# Exploring a minibinder for CTP synthase

An asparagine in a loop of the target, a gammaproteobacterial CTP synthase, sits where the helices of a 72-residue minibinder converge. Around it lie acidic side chains, accessible backbone and hydrophobic patches.

Target sequence: MTQTFIVDDSPYPARFGVAASLWANAQQRPLWSLRPAFSGDFPDSHQHVCQAGYCVTSGLWLSDTLREEVAQVSQLATAEPGCVVVLSPAHSAATATLPGTRLYTHHEGDTLQLLTAERGVVAHWQADQWGRWQAQAQPTQGATLHIGLAGRETDHCLGYPAIVAALGDAADALGVRVQLHFFAPATLSENLAELDGLNGVILPGGSSMAAVNGQIRLAGATNQRALATLGLCLGMQSMATALVRQTPGFEQANLAEAAPDAPCHSFVRFDDQRHRCGVLPFIPLGLLSNLMPPSGMHYNHRYVFNPALRTQLCAGDGQISAETDGIIEAISLSNHPFWHGVQGHPELSSRPQAPHPLFCAFLQAAQITPA

Starting binder: MKLSEKQRKGVKALAKLFVSQIKNMKKGEKKEQLKKFIKAADRRLKGVEGFPKRKEVLKELKKYFKEELKKV

A model of the two together, with the target as the first chain:
């Protein structure tokens, strides 16, 4: 079987690779990606899309068959027969001499088509309100949950779609309505009015260090205000830092990445400089073990909790709720409706008919957490 | 304003979950953990003065932990 090249004209990182992922899944064919470049308007996209494998911002997270992301056309020489290769239009000419069939995307509003060169429609998809492409419309009744999501709406909806999609998956499974409220951690109000009226908050991952102090402020406030909180990657790191800061003498603790000159680093680079990336076993402990089973967890991190600060992390009601080989992978609070942070990206494992249990548990807690 | 019946059942289930995580600790450790739970609830009660229903959630959790502490 020959290769199929899909030229994806996506205007946004969140849509790149959607058609290729869904097409390759349906064909049961391996997927390769030729690394795209996106505008500087999406600074996190280069890290997530261009990272090795399975922790990407783009539509590639939808793939069941993703094998490889390569930087150069010459690296496609090792691609197996019959694979699907997704690429941006900028790379179209460089692949034109390679044998195979070529298909083209057409993005318009919430619709996405996959076309032949003669514009014959091969497949089509429609995005829903959660940016999901394979969900069935689900009428929801009942009270609306107000969920805050730190970060700009465009960063989530156009740059990194998986968190909003995972919330939709969980909302459908629980039969609840959710209203999202986006706010930038870099420009928080003095009294944190952004948290008023919320049933829960998600502190996302990301590569922007300018937002870190705001996320740490949010984590402290959601702890103190008994507001249901789910932290992901950088969000977990911000939560752990907020817990360390509760100990006298540690009020200036900060991530080494965000504040290399801070007197105390809550997160430090791995000693061997490694990039912990891909899917690894995740074994929840303590409080978290009642909310989710052991599973695969998507990781994409270069910094680890400073082991010298374990006492400070656990001095109050903080709990290490997952750990592998001395690497803290999750933290939780006792005596809080819901306050859990994971180093990984459970949102990447969520699907419309198989929501990630942590997102379900978060919304369940939000249902019992009055605004 | 009072919590709904669903909210009260959820808070009680949550309290039982927290206590179940320490059930196998030695008596002295269990006492210290329950005291930490109560102290955390007291700290958070200060942060929810403008949120009467959240205040009720924390009072219910604290009450449960105090009753469990008496059993140790």
């Amino acid at each position: 079987m020959t290769q199929t090249f899909i030229v994806d004209d996506s205007p946004y990182p969140a849509r790149f690779g959607v058609a290729a992922s869904l097409w390759a899944n349906a064909q049961q064919r391996p997927l390769w990606s030729l690394r795209p470049a996106f505008s500087g308007d999406f600074p996190d996209s280069h890290q997530h899309v261009c990272q090795a494998g399975y922790c990407v911002t783009s539509g590639l997270w939808l793939s069941d068959t993703l094998r490889e992301e390569v930087a150069q056309v010459s690296q496609l020489a090792t691609a197996e027969p019959g694979c699907v290769v997704v690429l941006s239009p900028a790379h179209s000419a460089a692949t034109a001499t390679l044998p195979g069939t070529r298909l083209y995307t057409h993005h318009e509003g919430d619709t996405l088509q996959l076309l032949t060169a003669e514009r014959g429609v091969v497949a089509h998809w429609q995005a829903d309100q959660w940016g999901r492409w394979q969900a069935q419309a689900q009428p929801t009744q009942g009270a609306t949950l107000h969920i805050g999501l730190a970060g700009r709406e465009t960063d989530h909806c156009l740059g990194y779609p998986a968190i909003v999609a995972a919330l939709g998956d969980a909302a459908d499974a629980l039969g609840v309505r959710v209203q999202l409220h986006f706010f930038a951690p870099a420009t928080l109000s003095e009294n944190l009015a952004e948290l008023d009226g919320l049933n829960g908050v998600i502190l996302p991952g990301g590569s922007s260090m300018a937002a870190v102090n705001g996320q740490i402020r949010l984590a402290g406030a959601t702890n103190q205000r008994a507001l249901a909180t789910l932290g992901l990657c950088l969000g977990m790191q911000s939560m752990a830092t907020a817990l360390v800061r509760q100990t006298p003498g540690f009020e200036q603790a900060n991530l080494a990445e965000a504040a290399p000159d801070a007197p105390c680093h809550s997160f430090v680079r791995f000693d061997d400089q490694r990039h912990r990336c891909g899917v690894l076993p995740f074994i929840p402990l303590g409080l978290l073990s009642n909310l989710m089973p052991p599973s695969g967890m998507h990781y994409n991190h270069r910094y680890v909790f400073n082991p010298a600060l374990r006492t400070q992390l656990c001095a109050g009601d903080g709990q290490i709720s997952a750990e592998t080989d001395g690497i803290i992978e999750a933290i939780s609070l006792s005596n809080h409706p819901f306050w859990h942070g994971v180093q990984g990206h459970p949102e990447l494992s969520s699907r419309p008919q198989a929501p990630h249990p942590l997102f379900c548990a978060f919304l369940q807690a939000a249902q019992i957490t009055p605004a | 304003m009072k919590l709904s019946e669903k909210q009260r059942k959820g808070v009680k289930a949550l309290a039982k979950l927290f206590v179940s995580q320490i059930k196998n600790m030695k008596k002295g450790e269990k006492k210290e953990q329950l005291k930490k739970f109560i102290k955390a609830a007291d700290r958070r009660l200060k942060g929810v003065e403008g949120f009467p229903k959240r205040k009720e959630v924390l009072k219910e959790l604290k009450k449960y932990f105090k009753e469990e502490l008496k059993k140790v």

All structures and effects here come from computation, and none from experiment. Each variant is built on the running best and compared with it.

## Variant 1

Q: Does Arg44→Lys make this binder stickier to the target?

A: No, it is predicted to be far less sticky. Arg44, in binder helix 2, forms a salt bridge with target Asp317, hydrogen-bonds to Asn223 and the Asn335 backbone, and lies against Gln224 and His336. Lysine keeps the charge but probably cannot reach partners in several directions as arginine's broad guanidinium group does. The variant has no reliable placement on the target, so its contacts are unknown.

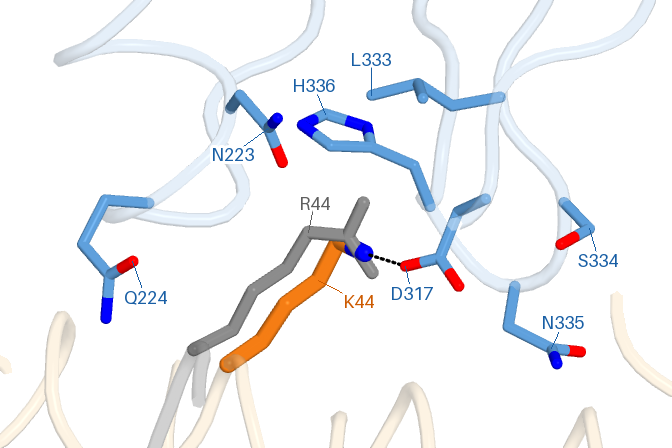
Arg44→Lys near Asn223, Asp317 and Asn335, with the old side chain gray, the new one orange and target residues blue. Each close-up shows one of several predicted models, with close polar atoms joined by dashes; a bond that most other predictions lack is treated as absent in the text.

## Variant 2

Q: Where does Arg54→Phe stand relative to the running best?

A: Far behind in predicted binding. From binder helix 3, Arg54 hydrogen-bonds to the backbone of target Leu198, Arg225 and Pro370. A phenyl ring cannot donate such bonds, which may be why no convincing complex emerges.

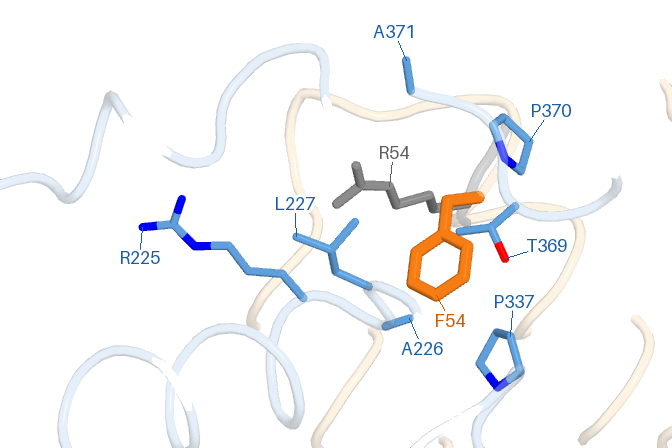
Arg54→Phe, overlaid on the earlier pose, near target Arg225, Ala226 and Pro370.

## Variant 3

Q: Would Leu14→Thr hurt how this binder sticks?

A: Yes, it is predicted to hurt badly. Leu14, in binder helix 1, rests on the nonpolar ring of target Pro337. Threonine is shorter, more polar and less suited to helices, so it plausibly covers that ring poorly. Its own contacts remain uncertain.

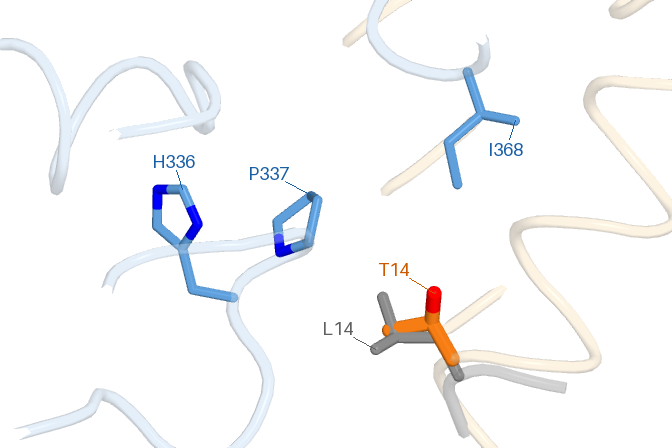
Leu14→Thr beside target His336, Pro337 and Ile368.

## Variant 4

Q: How would binding shift if the binder took on Lys46→Arg?

A: It would likely weaken sharply, with no dependable pose. Lys46, in binder helix 2, only grazes target Gln224, and arginine preserves its charge. The contacts do not explain so large a loss.

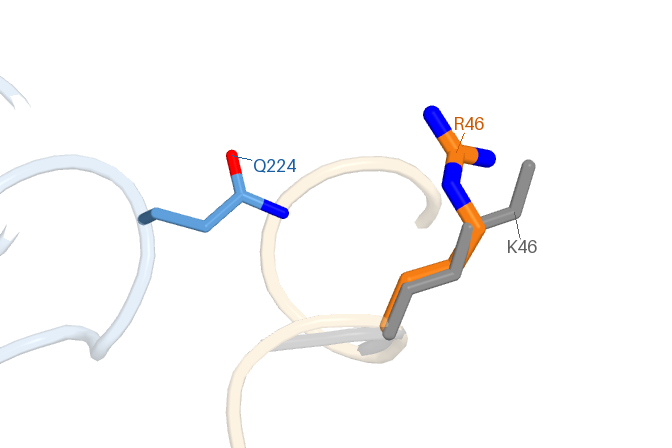
Lys46→Arg, overlaid on the earlier pose, beside target Gln224.

## Variant 5

Q: Is Ala41→Gly with Arg54→Lys enhancing, neutral or detrimental for affinity?

A: Detrimental, by prediction, and the binding arrangement becomes uncertain. Binder Ala41 just brushes target Asn335, but glycine could loosen helix 2. Lysine at 54 stays positive yet may not span the backbone sites that arginine links. Either mutation could be responsible.

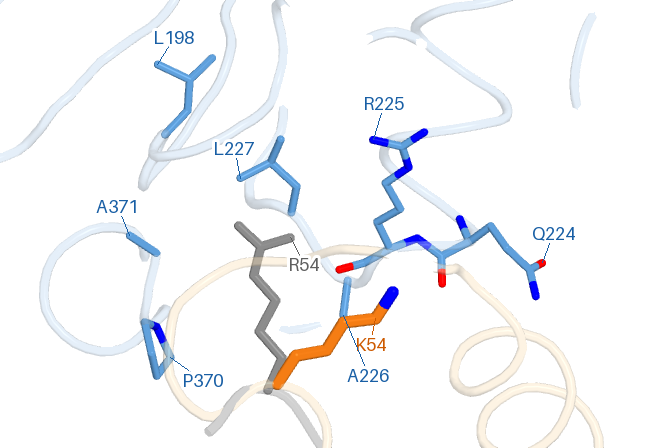
Arg54→Lys, overlaid on the earlier pose, near target Leu198, Arg225 and Pro370.

## Variant 6

Q: Would ordering Val48→Trp with Leu61→Thr give me a better binder?

A: No, a much worse one is expected. Val48, in binder helix 2, sits against target Arg225, while Leu61 in helix 3 has only slight contact with Asn335. Tryptophan might crowd the interface, and threonine might weaken the binder's own packing. The pose is unresolved, and the two effects cannot be separated.

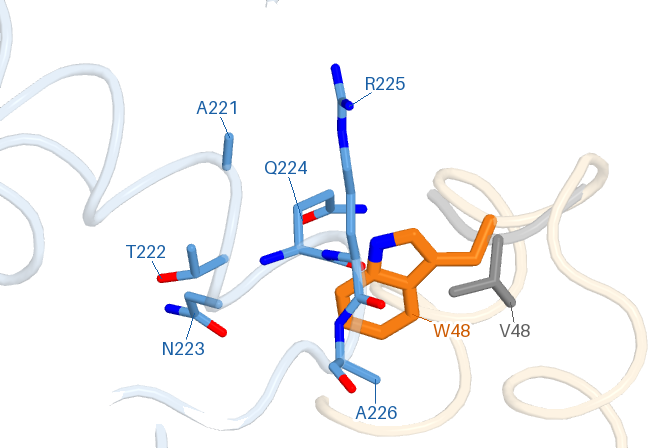
Val48→Trp, overlaid on the earlier pose, near target Gln224, Arg225 and Ala226.

## Variant 7

Q: Does Leu14→Glu make this binder stickier?

A: No, far less sticky in the prediction, which settles on no clear pose. Glutamate brings a charge to where the binder's leucine covers target Pro337, whose ring cannot compensate it. Together with the threonine result, this suggests a need for a hydrophobic side chain.

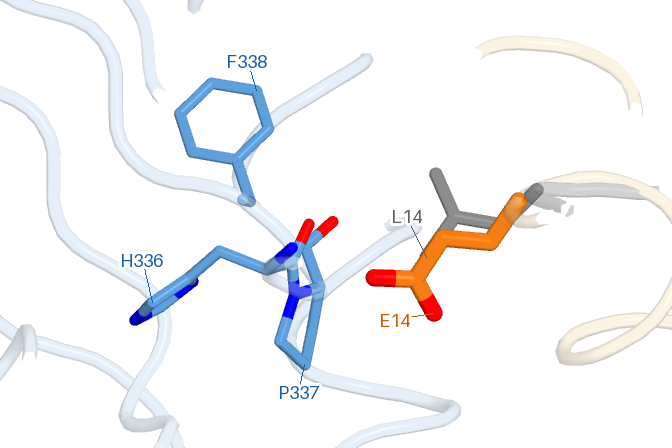
Leu14→Glu, overlaid on the earlier pose, near target His336, Pro337 and Phe338.

## Variant 8

Q: Where does Arg44→Met with Leu61→Val stand against the running best?

A: Well behind, with a large predicted loss and no trustworthy placement. Methionine at binder position 44 is long and flexible but cannot form the salt bridge to target Asp317 or replace arginine's hydrogen bonds. That fits the lysine result, although the smaller valine at 61, near target Asn335, may contribute.

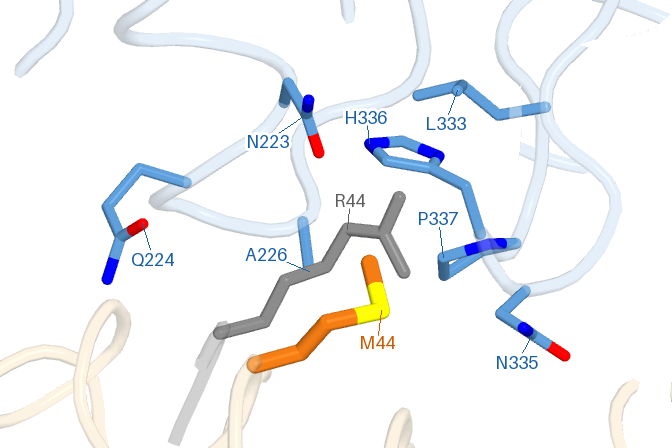
Arg44→Met among target Asn223, Gln224, Asn335 and His336.

## Variant 9

Q: Would Leu14→Tyr with Arg54→Met hurt binding?

A: Yes, it is predicted to hurt severely. In the binder, tyrosine puts a bulky ring where leucine meets target Pro337, and methionine removes the donors that reach the backbone of target Leu198, Arg225 and Pro370. With both changed and no credible pose, neither can be singled out.

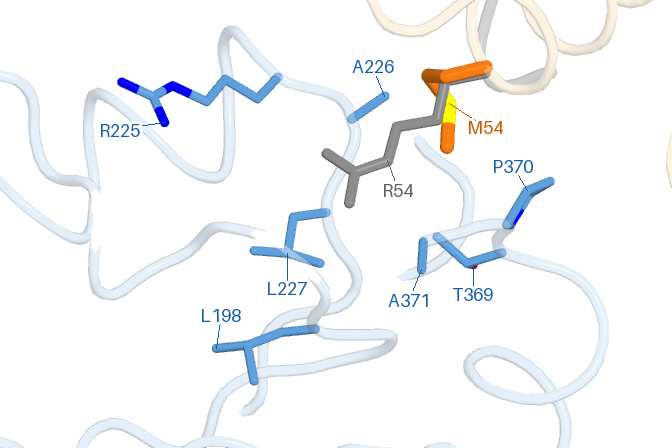
Arg54→Met, overlaid on the earlier pose, near target Leu198, Arg225 and Pro370.

## Variant 10

Q: How would binding shift with Leu14→Tyr and Arg54→Glu?

A: It would probably weaken greatly, again without a reliable complex. Glutamate at binder position 54 would face the target's backbone carbonyl oxygens with a negative charge and no donors. Tyrosine near target Pro337 is once more paired with the loss of Arg54, so its own effect stays unknown.

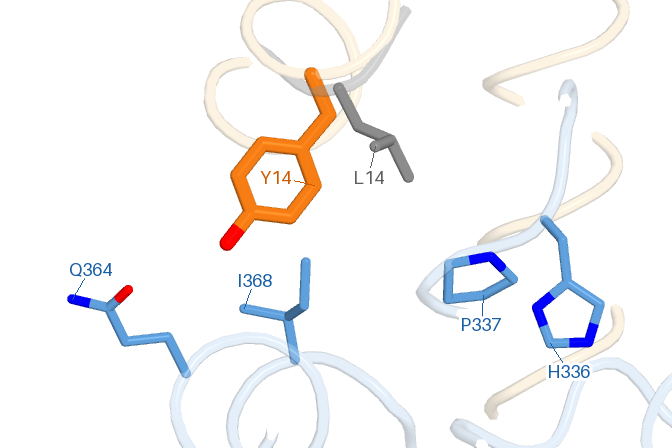
Leu14→Tyr, overlaid on the earlier pose, near target Pro337, Gln364 and Ile368.

## Variant 11

Q: How would you classify the effect of Gln21→Ala on affinity?

A: As detrimental in the model. Gln21, in binder helix 1, lies against target Gly286 and Leu287 and hydrogen-bonds to the Leu287 backbone. Alanine lacks both the reach and the amide, a likely reason for the loss, though the variant's placement is uncertain.

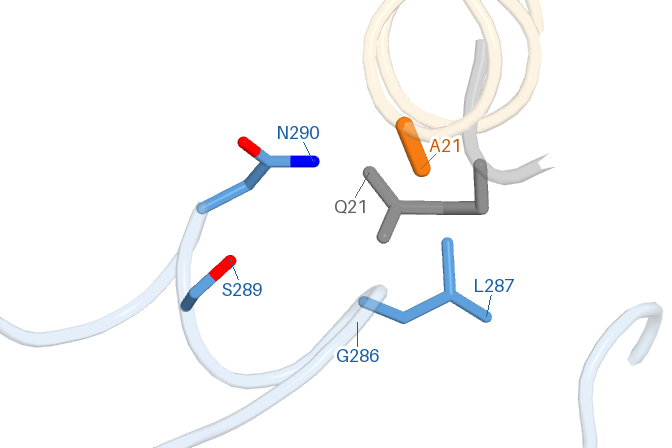
Gln21→Ala near target Gly286, Leu287 and Asn290.

## Variant 12

Q: Would ordering Ala40→Tyr with Val48→Lys get me a better binder?

A: No, it is predicted to be far worse and finds no clear pose. Ala40, in binder helix 2, touches target Asp317, so tyrosine could obstruct the salt bridges from binder Arg43 and Arg44. Lysine at 48 would put a positive charge beside target Arg225. Either or both could matter.

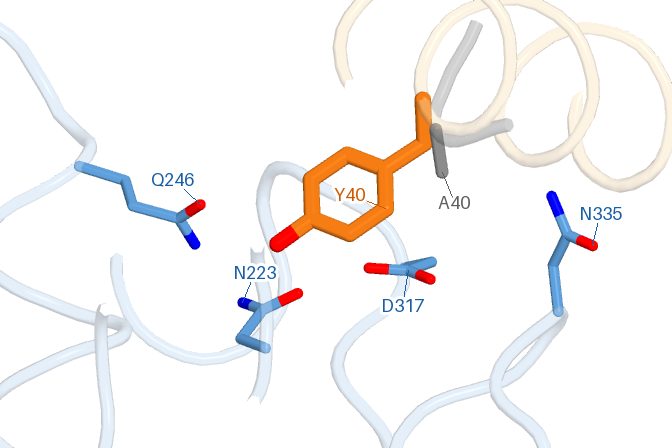
Ala40→Tyr, overlaid on the earlier pose, near target Asn223, Asp317 and Asn335.

## Variant 13

Q: Does Phe18→Leu with Lys46→Leu make the binder stickier?

A: No, it is computed to be much less sticky, with its contacts unresolved. Phe18, in binder helix 1, covers target Leu287, Ser334, Asn335 and His336, and leucine offers less surface. However, binder Lys46 has already proved sensitive despite its faint contact with target Gln224, so the loss cannot be assigned to position 18.

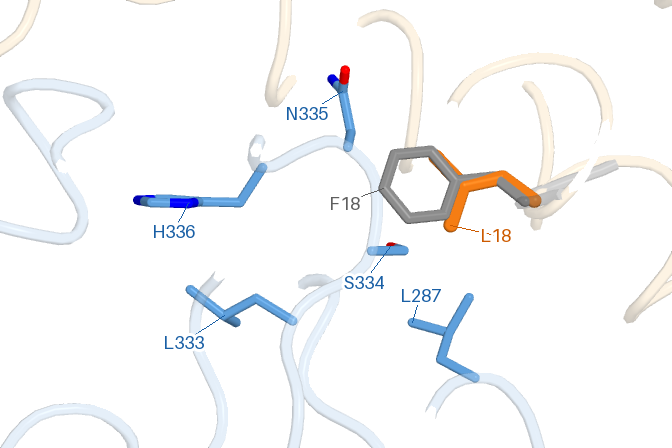
Phe18→Leu, overlaid on the earlier pose, near target Leu287, Ser334, Asn335 and His336.

## Variant 14

Q: Where does Phe18→Leu with Phe51→Tyr stand against the running best?

A: Far ahead in predicted binding, and both mutations are carried forward. Phe51, in a binder loop, only skims target Asp196 and Ala371. Tyrosine adds a hydroxyl and hydrogen-bonds to Asp196, a natural acceptor. Binder Leu18 keeps contact with target Leu287 and Asn335 but gives up Ser334 and His336.

Elsewhere in the binder, Leu14 now reaches target Ile368, Gln21 gains hydrogen bonds to Gln319 and the Ser334 backbone, and Arg44 stops packing against Asn223 while still hydrogen-bonding to it. Neither mutation is tested alone, so the credit belongs to the pair.

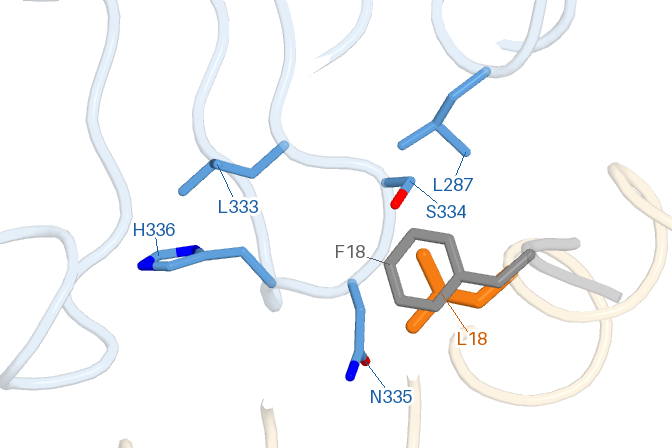
Phe18→Leu near target Leu287, Ser334, Asn335 and His336.

## Variant 15

Q: Would Gln7→Ile hurt how this binder sticks?

A: No, it should actually help a great deal, by prediction, and it joins the running best. Gln7, in binder helix 1, meets target Ile368 in the starting design but by now only brushes Gln367 and Pro370. Isoleucine settles against Ile368, and matching one hydrophobic side chain with another probably explains the gain.

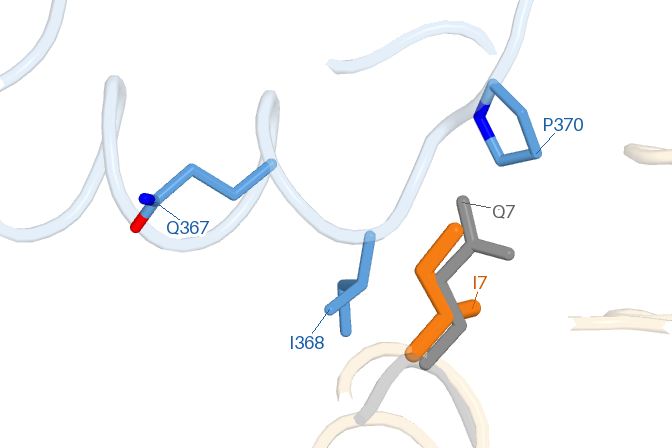
Gln7→Ile near target Gln367, Ile368 and Pro370.

## Variant 16

Q: How would binding shift if the running best took on Arg44→Lys?

A: It would likely weaken sharply, so arginine stays. This time the new contacts can be read. Binder Lys44 still touches target Ala226 and His336, but loses the Asp317 salt bridge, the hydrogen bonds to Asn223 and Asn335, and the contact with Gln224. Positive charge alone appears insufficient here.

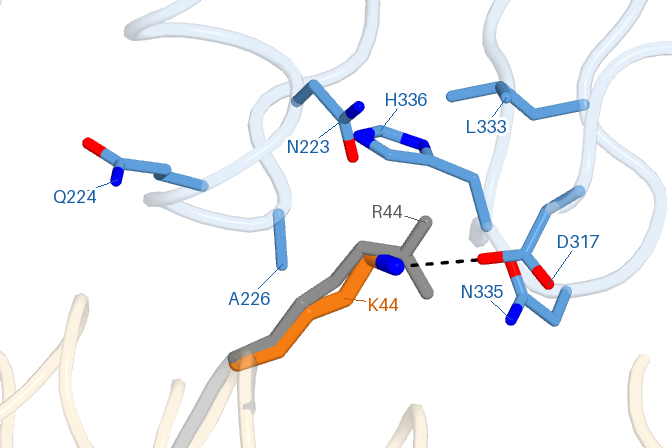
Arg44→Lys among target Asn223, Ala226, Asp317, Asn335 and His336.

## What this target wants

The best design overall is variant 15, carrying Gln7→Ile, Phe18→Leu and Phe51→Tyr. Its interface is modelled with confidence, and its predicted binding is far better than the start's.

Final binder: MKLSEKIRKGVKALAKLLVSQIKNMKKGEKKEQLKKFIKAADRRLKGVEGYPKRKEVLKELKKYFKEELKKV

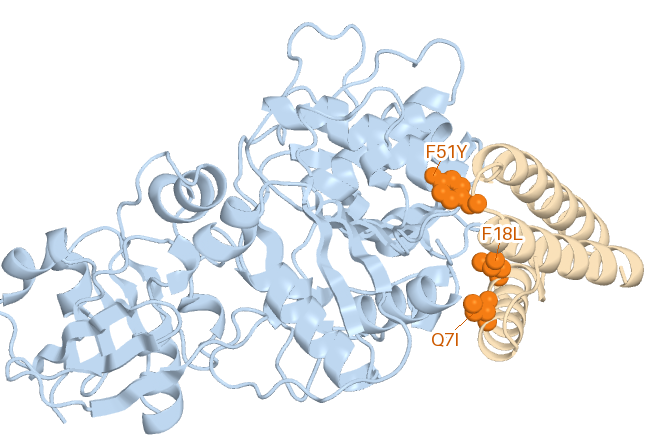
The final complex, with the target pale blue, the binder pale orange and the side chains that differ from the start as orange spheres.

The predictions favor arginine at binder position 44, linking target Asp317, Asn223 and Asn335, and at 54, bonding to the backbone of Leu198, Arg225 and Pro370. They also favor binder Gln21 reaching target Gln319 and Ser334, and Tyr51 donating to Asp196, a mutation tested only together with Leu18.

Along binder helix 1, they favor a hydrophobic face of moderately sized side chains: Ile7 and Val11 on target Ile368, Leu14 on Pro337 and Ile368, and Leu17 and Leu18 on Leu287.

They disfavor replacing Arg44 or Arg54, even with lysine, placing a polar residue at 14, or trimming Gln21. Changing binder Lys46 also fares poorly, for reasons the contacts leave open. Larger residues at 40 and 48 and smaller ones at 41 and 61 lose only in paired mutations, so the evidence against them is weaker.